# Substitutions in a minibinder against ribosomal protein uL14

The target was the eukaryotic large ribosomal subunit protein uL14.

Target sequence: MAQKGKGVINGTKFRTTLGLPVGANINCADNSGAKSLCIVAVTRVRGRLNRLPSSGPGSMVLVTVKKGKPELKKKITIAIIIRQKKSWRRKDGNFVLFEDNAAVIANPKGDLKGSSIAGPVAKECADLWPKIAAIANSIL

Starting binder sequence: DERREILEIVLAYLKKVTEEDRPELKEEYDEAKEMFENGEDFDKIEEKLKEIIKKYLELKEQQ

Backbone model:
């Protein structure tokens, strides 16, 4: 449940362009030990599966670790998208994009595995995930 | 605990895949679900699920 100003109800009504399909390789921006991730599924898929499901900032996705600590590479895990290269339009009419696609490792409840996040976090992600907002150095 | 929960999420996702998109994967999904319900080793279940996901992605690329 989100409150205005602290919650994400407004963020959920304003759809972002989903630029990260299943199969995409993304950077891991936290200090969990994972370096590179591959999206294998998107949780909470809305609508029909017409083609590959897609995700965007704030999406909770299932990933496999492509580069990182060997013990992480054995397991399917959950990540939350914090940056997307493909631009999207915000309510003010501006378009936003980031230099890379990035995510952080989390558990199903949204608790983060890492303690720090490298680089900026999209506002859409920070609005949805207070735990990410709390440790983000920059929210854009 | 968390690992079991993650596997349940993967199974729920793949159930939707077999029902809505690729019914040809249903037999493999049913095998993985049966392994999970029988309490088989989580490493074995995850390898099976990864194989199903790989096959799904290969099928989508052929479209």

All structures and effects described here were predicted, and none rests on a binding measurement.

## Trial 1: E2D/Y13R

Our model estimated that E2D/Y13R diminished binding relative to the starting design, the first parent. In the parent's helix 1, Glu2 hydrogen-bonded to target Asn107 and Tyr13 rested against target Ala41. The variant could not be placed reliably on the target. Arginine may have been a poor match for the nonpolar surface at Ala41, but the trial did not separate the two substitutions, and neither was kept.

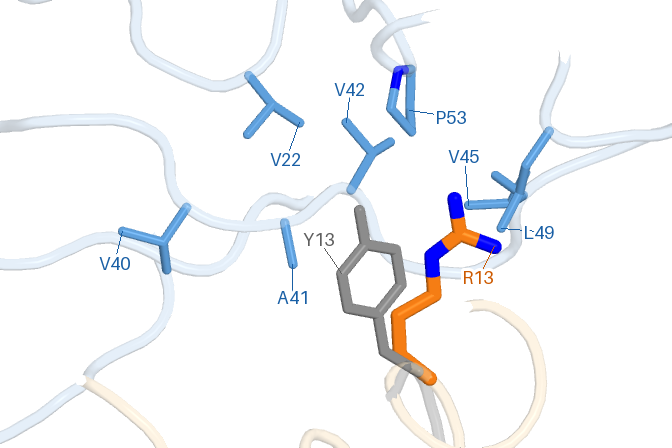
Y13R, with the variant laid onto the parent's pose near target Val22, Ala41 and Pro53; close-ups show the old side chain in gray, the new one in orange and target residues in blue. These views use one predicted model apiece and draw its polar contacts as dashes; the text follows the consensus of the predictions, so the two can differ.

## Trial 2: K60R

K60R was predicted to bind about as well as the parent. Lys60, in binder helix 3, had hydrogen-bonded to the backbone of target Asn50 and Arg51 and leaned on target Leu52, whereas Arg60 only grazed target Val22 and Pro53. Binder Lys16 also lost its bond to the target Val45 backbone, and binder Val17 its contact with target Leu49. These losses carried no evident cost, suggesting that the contacts contributed little. The parent was retained.

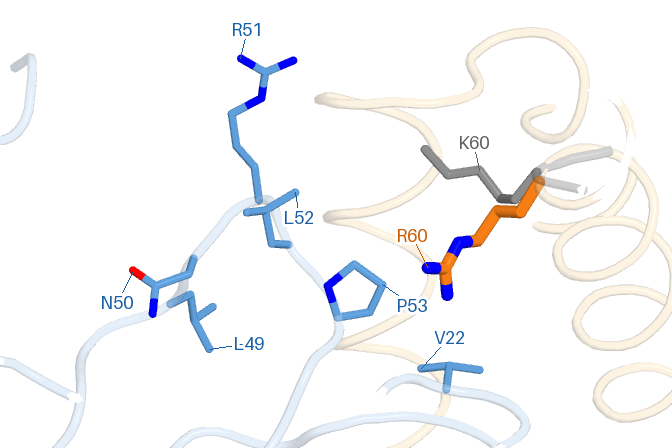
K60R beside target Val22, Asn50, Arg51, Leu52 and Pro53.

## Trial 3: E2D/K50D

Bearing E2D/K50D, the binder was expected to bind less strongly. Besides the bond from binder Glu2 to target Asn107, the parent had one from Lys50, in helix 3, to the target Lys74 backbone, and Lys50 also lay against target Ile76. No dependable pose emerged for the variant. Aspartate is short and cannot donate a hydrogen bond to a backbone carbonyl, a plausible but unisolated cause. Both substitutions were discarded.

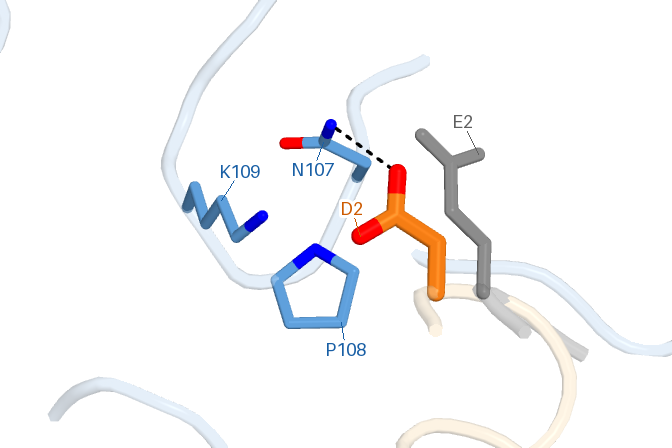
E2D near target Asn107, Pro108 and Lys109.

## Trial 4: I9M

The predicted outcome of I9M for engagement of the target was an improvement. Ile9, in binder helix 1, had touched target Leu62 and Pro108, and Met9 kept both while reaching target Ile78. Binder Glu2 additionally met target Pro108, and binder Lys16 met target Val45. The longer, unbranched methionine probably conformed better to this hydrophobic patch. The variant became the parent.

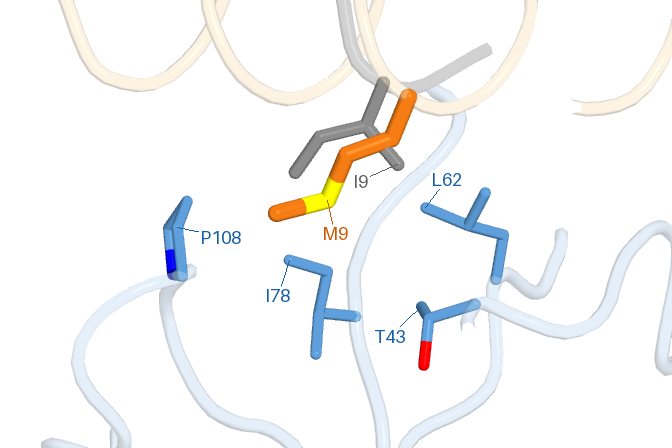
I9M among target Thr43, Leu62, Ile78 and Pro108.

## Trial 5: E20L/E46N

By the model's estimate, E20L/E46N boosted binding. In binder helix 1, Glu20 had only brushed target Leu49, while Leu20 settled against Asn50, Arg51 and Leu52 of the same loop. In helix 3, Glu46 had contacted target Lys75 and Ile76 and bonded to the Ile76 backbone; Asn46 bonded to the backbone of both Lys74 and Ile76. Binder Tyr13 gained target Val22 and binder Asp21 gained target Leu52, although binder Lys16 and Val17 left target Leu49, and Lys16 also left target Val45.

Leucine offered nonpolar surface to bury, and the asparagine amide can both donate and accept hydrogen bonds. Either could have produced the gain, and both were carried forward.

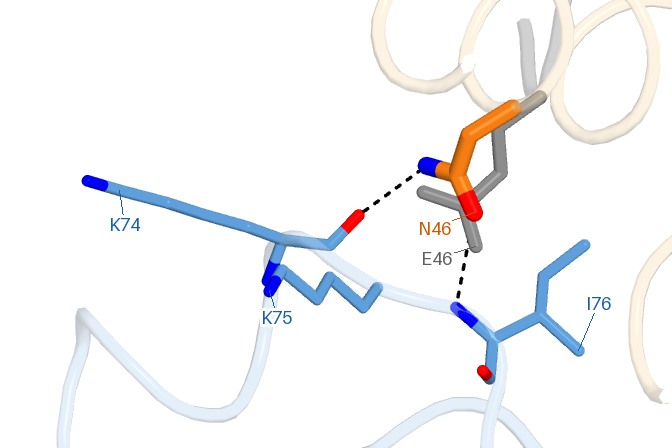
E46N beside target Lys74, Lys75 and Ile76.

## Trial 6: E2D

E2D alone was a predicted improvement on the parent. Binder Glu2 had hydrogen-bonded to target Asn107 and touched Asn107 and Pro108; the shorter Asp2 kept the negative charge but only the Pro108 contact. The contacts therefore did not explain the gain. The result suggested that the Asn107 bond was dispensable and that Y13R and K50D had caused the earlier losses, although the parent differed then. Asp2 was adopted.

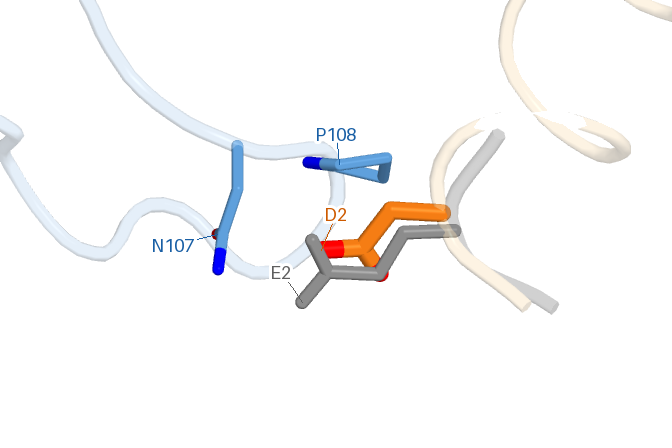
E2D next to target Asn107 and Pro108.

## Trial 7: E28D

With E28D, the binder had essentially unchanged predicted affinity. Position 28 lay in binder helix 2, where neither glutamate nor aspartate made a lasting contact with the target. This was consistent with a charge-preserving exchange away from the interface, and Glu28 stayed.

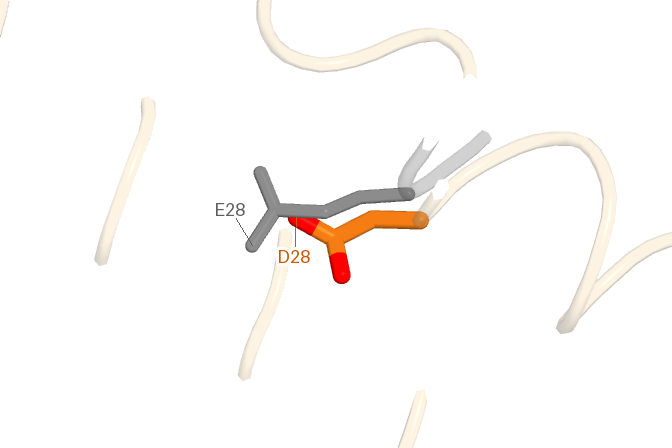
E28D, with no target residue close enough to be drawn.

## Trial 8: Y13H

The computed outcome of Y13H was a loss of binding. Binder Tyr13 had spanned target Val22, Ala41 and Pro53, but His13 reached only Ala41. The pose shifted, and binder Leu20 came away from target Arg51 and Leu52, while binder Asp2 formed a hydrogen bond to target Asn107. The smaller, more polar ring apparently could not cover the same nonpolar surface. Tyr13 was retained.

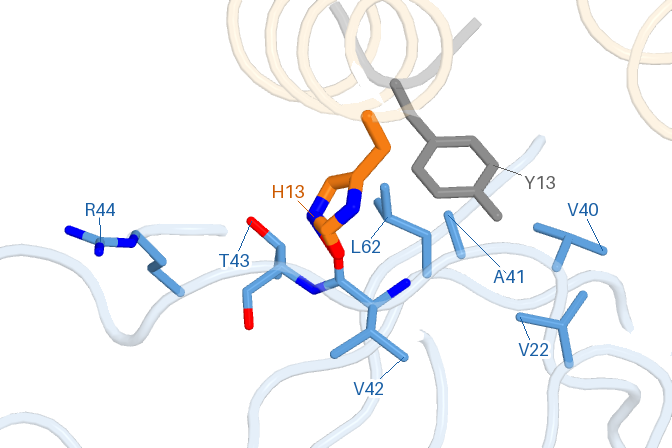
Y13H near target Val22, Val40, Ala41 and Val42.

## Trial 9: N46M

Our model estimated that N46M greatly diminished binding. Binder Met46 lay against target Ile76 but lacked the hydrogen bonds that Asn46 had made to the Lys74 and Ile76 backbone. Binder Arg3 also lost its contact with target Lys75, a close pairing of like charges. Any relief of repulsion evidently did not compensate, implying that this loop needed a polar partner for its backbone. The substitution was rejected.

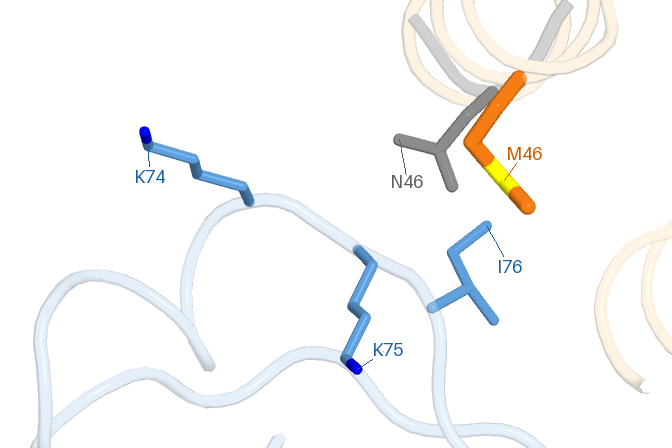
N46M beside target Lys74, Lys75 and Ile76.

## Trial 10: D2V/E5K

D2V/E5K represented a large predicted regression from the parent. Both positions, at the start of binder helix 1, touched target Pro108 before and after, so the contacts offered no explanation. The pair removed two negative charges and added a positive one, which may have been unfavorable against a target rich in lysine and arginine. Their separate effects were unresolved, and neither was kept.

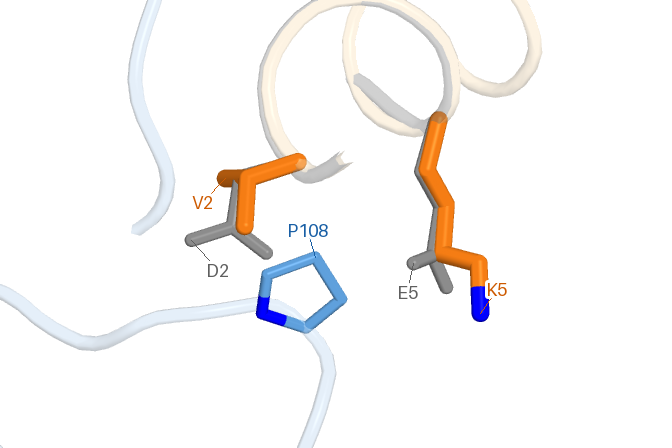
D2V/E5K near target Pro108, with the old binder laid onto the new pose.

## Trial 11: Y13L/N46V

Carrying Y13L/N46V, the binder was predicted to bind far less strongly. In the parent, Tyr13 covered target Val22, Ala41 and Pro53, and Asn46 bonded to the target backbone at Lys74 and Ile76. The model found no trustworthy arrangement for the variant. Leucine lacks the breadth of an aromatic ring and the valine side chain cannot hydrogen-bond, so either or both may have been responsible. The parent was unchanged.

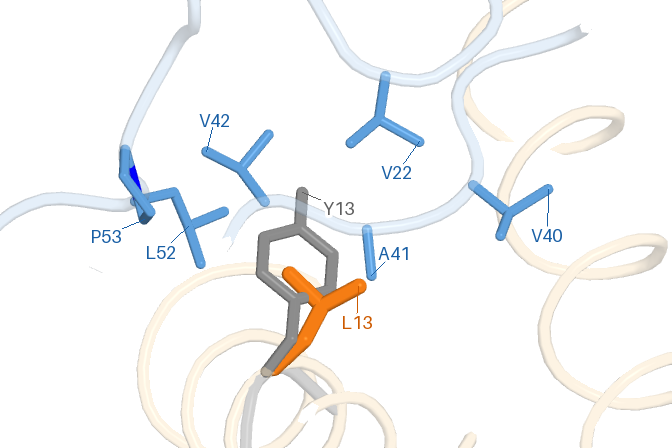
Y13L near target Val22, Ala41, Leu52 and Pro53, with the variant laid onto the parent's pose.

## Trial 12: Y13E

For Y13E, the modelled outcome was a large loss of binding. Binder Glu13 kept target Ala41 but not Val22 or Pro53, and binder Leu20 again separated from target Arg51 and Leu52. A negative charge thus did not help here despite the basic target, probably because this site called for a broad, largely nonpolar side chain. Glu13 was not adopted.

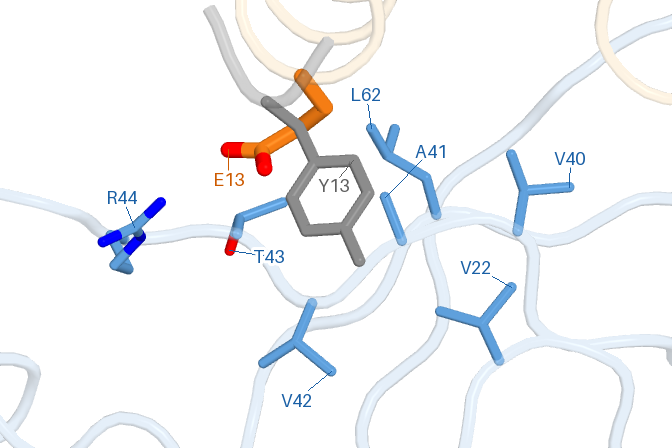
Y13E near target Val22, Val40, Ala41 and Val42.

## Trial 13: L49R

The model indicated that L49R sharply diminished binding. The binder's Leu49, in helix 3, had made only marginal contact with target Ile76, yet the arginine variant yielded no credible pose. So light a contact did not account for the loss. A bulky charged group may have disturbed the binder's own helix packing or been poorly accommodated near Ile76. Leucine was retained.

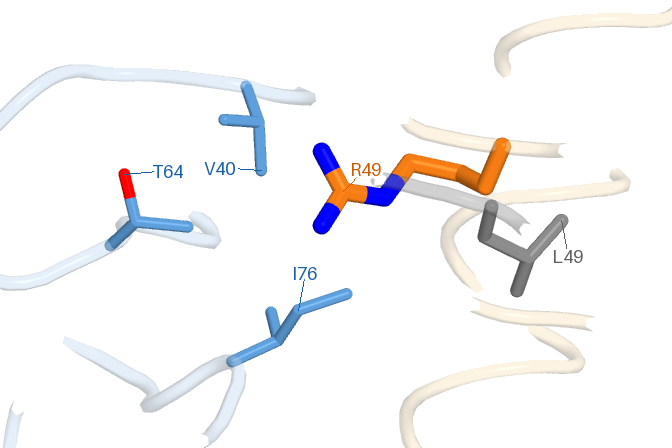
L49R near target Val40, Thr64 and Ile76.

## Trial 14: V10A/F42L

Relative to the parent, V10A/F42L was a predicted improvement. Val10, in binder helix 1, had pressed against target Leu62 and Ile76, whereas Ala10 scarcely reached Leu62. Position 42, in helix 3, had no persistent target contact as either residue. The gains appeared elsewhere: binder Tyr13 reached target Leu52, and binder Lys16 and Lys50 bonded to the backbone of target Gly47 and Lys73, respectively. Smaller side chains may have let the helices seat more closely, though neither substitution was tested alone. Both entered the parent.

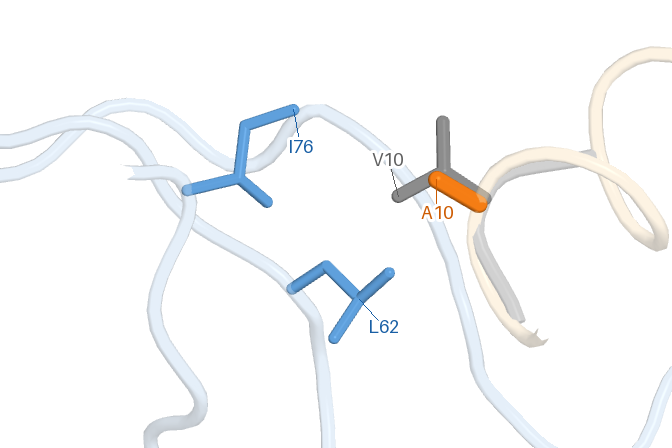
V10A facing target Leu62 and Ile76.

## Trial 15: K50Y

Bearing K50Y, the binder was expected to bind less strongly. Binder Lys50 had bonded to the backbone of target Lys73 and Lys74 and lain along Ile76; Tyr50 touched target Thr64 and Lys74 without those bonds. Binder Met9 picked up target Pro108, but binder Arg3 lost target Lys75, and binder Tyr13 lost target Val45 and Leu52. Together with the K50D pair, this suggested a need for a long, flexible hydrogen-bond donor. Lys50 stayed.

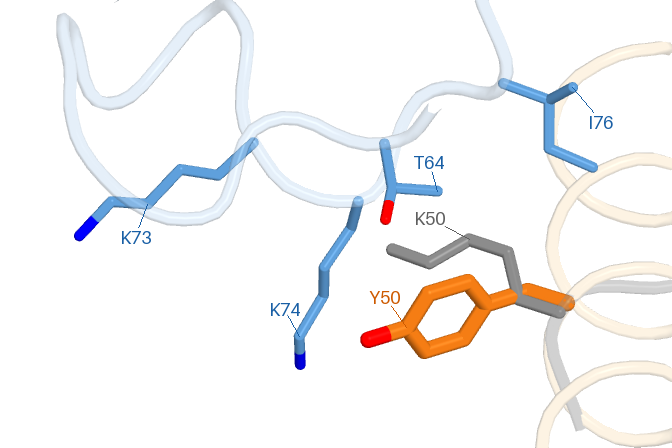
K50Y beside target Thr64, Lys73, Lys74 and Ile76.

## Trial 16: Y13H

The predicted outcome of Y13H in this parent was a large loss. Binder Tyr13 now contacted target Val22, Ala41, Val45, Leu52 and Pro53, of which His13 kept only Ala41. Binder Lys16 lost its bond to target Gly47 and binder Val17 its contact with target Leu52, while binder Asp2 again bonded to target Asn107. The penalty exceeded that in trial 8, perhaps because more of the interface had come to depend on the tyrosine. The parent was retained.

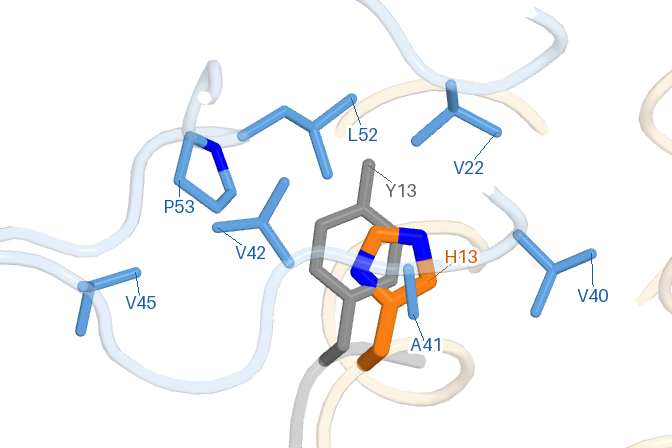
Y13H among target Val22, Ala41, Val45, Leu52 and Pro53.

## The resulting design

The best design came from trial 14 and carried E2D/I9M/V10A/E20L/F42L/E46N. It was predicted to bind far better than the starting design, with a confidently modelled interface.

Final binder sequence: DDRREILEMALAYLKKVTELDRPELKEEYDEAKEMFENGEDLDKINEKLKEIIKKYLELKEQQ

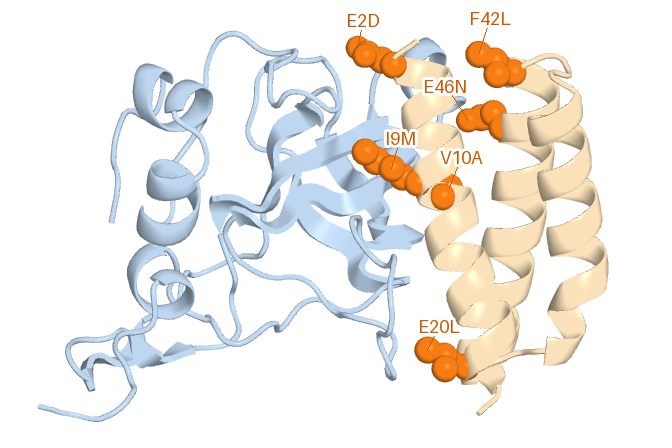
The whole final complex, with the target in pale blue, the binder in pale orange and side chains that differ from the start as orange spheres.

## What the predictions favored against uL14

Binder helix 1 supplied most of the nonpolar contact. The predictions favored a large aromatic residue at position 13, where tyrosine covered target Val22, Ala41, Val45, Leu52 and Pro53, and a flexible hydrophobic one at position 9, where methionine met target Thr43, Leu62 and Ile78. Leu20, against target Asn50 to Leu52, and the smaller Ala10 and Leu42 were supported only as members of pairs. Binder Ile6, Ile53 and Leu57 added hydrophobic contacts but were not varied.

Helix 3 needed polar partners for the target backbone from Lys73 to Ile76: a short amide at position 46 and a long donor, lysine, at position 50. Near target Pro108, the predictions favored aspartate at binder position 2 and keeping positions 2 and 5 acidic, although these two charges were changed only together.

The changes to avoid were smaller or charged residues at binder position 13, nonpolar residues at 46, tyrosine and probably aspartate at 50, and arginine at 49. Conservative exchanges at 28 and 60 made little predicted difference.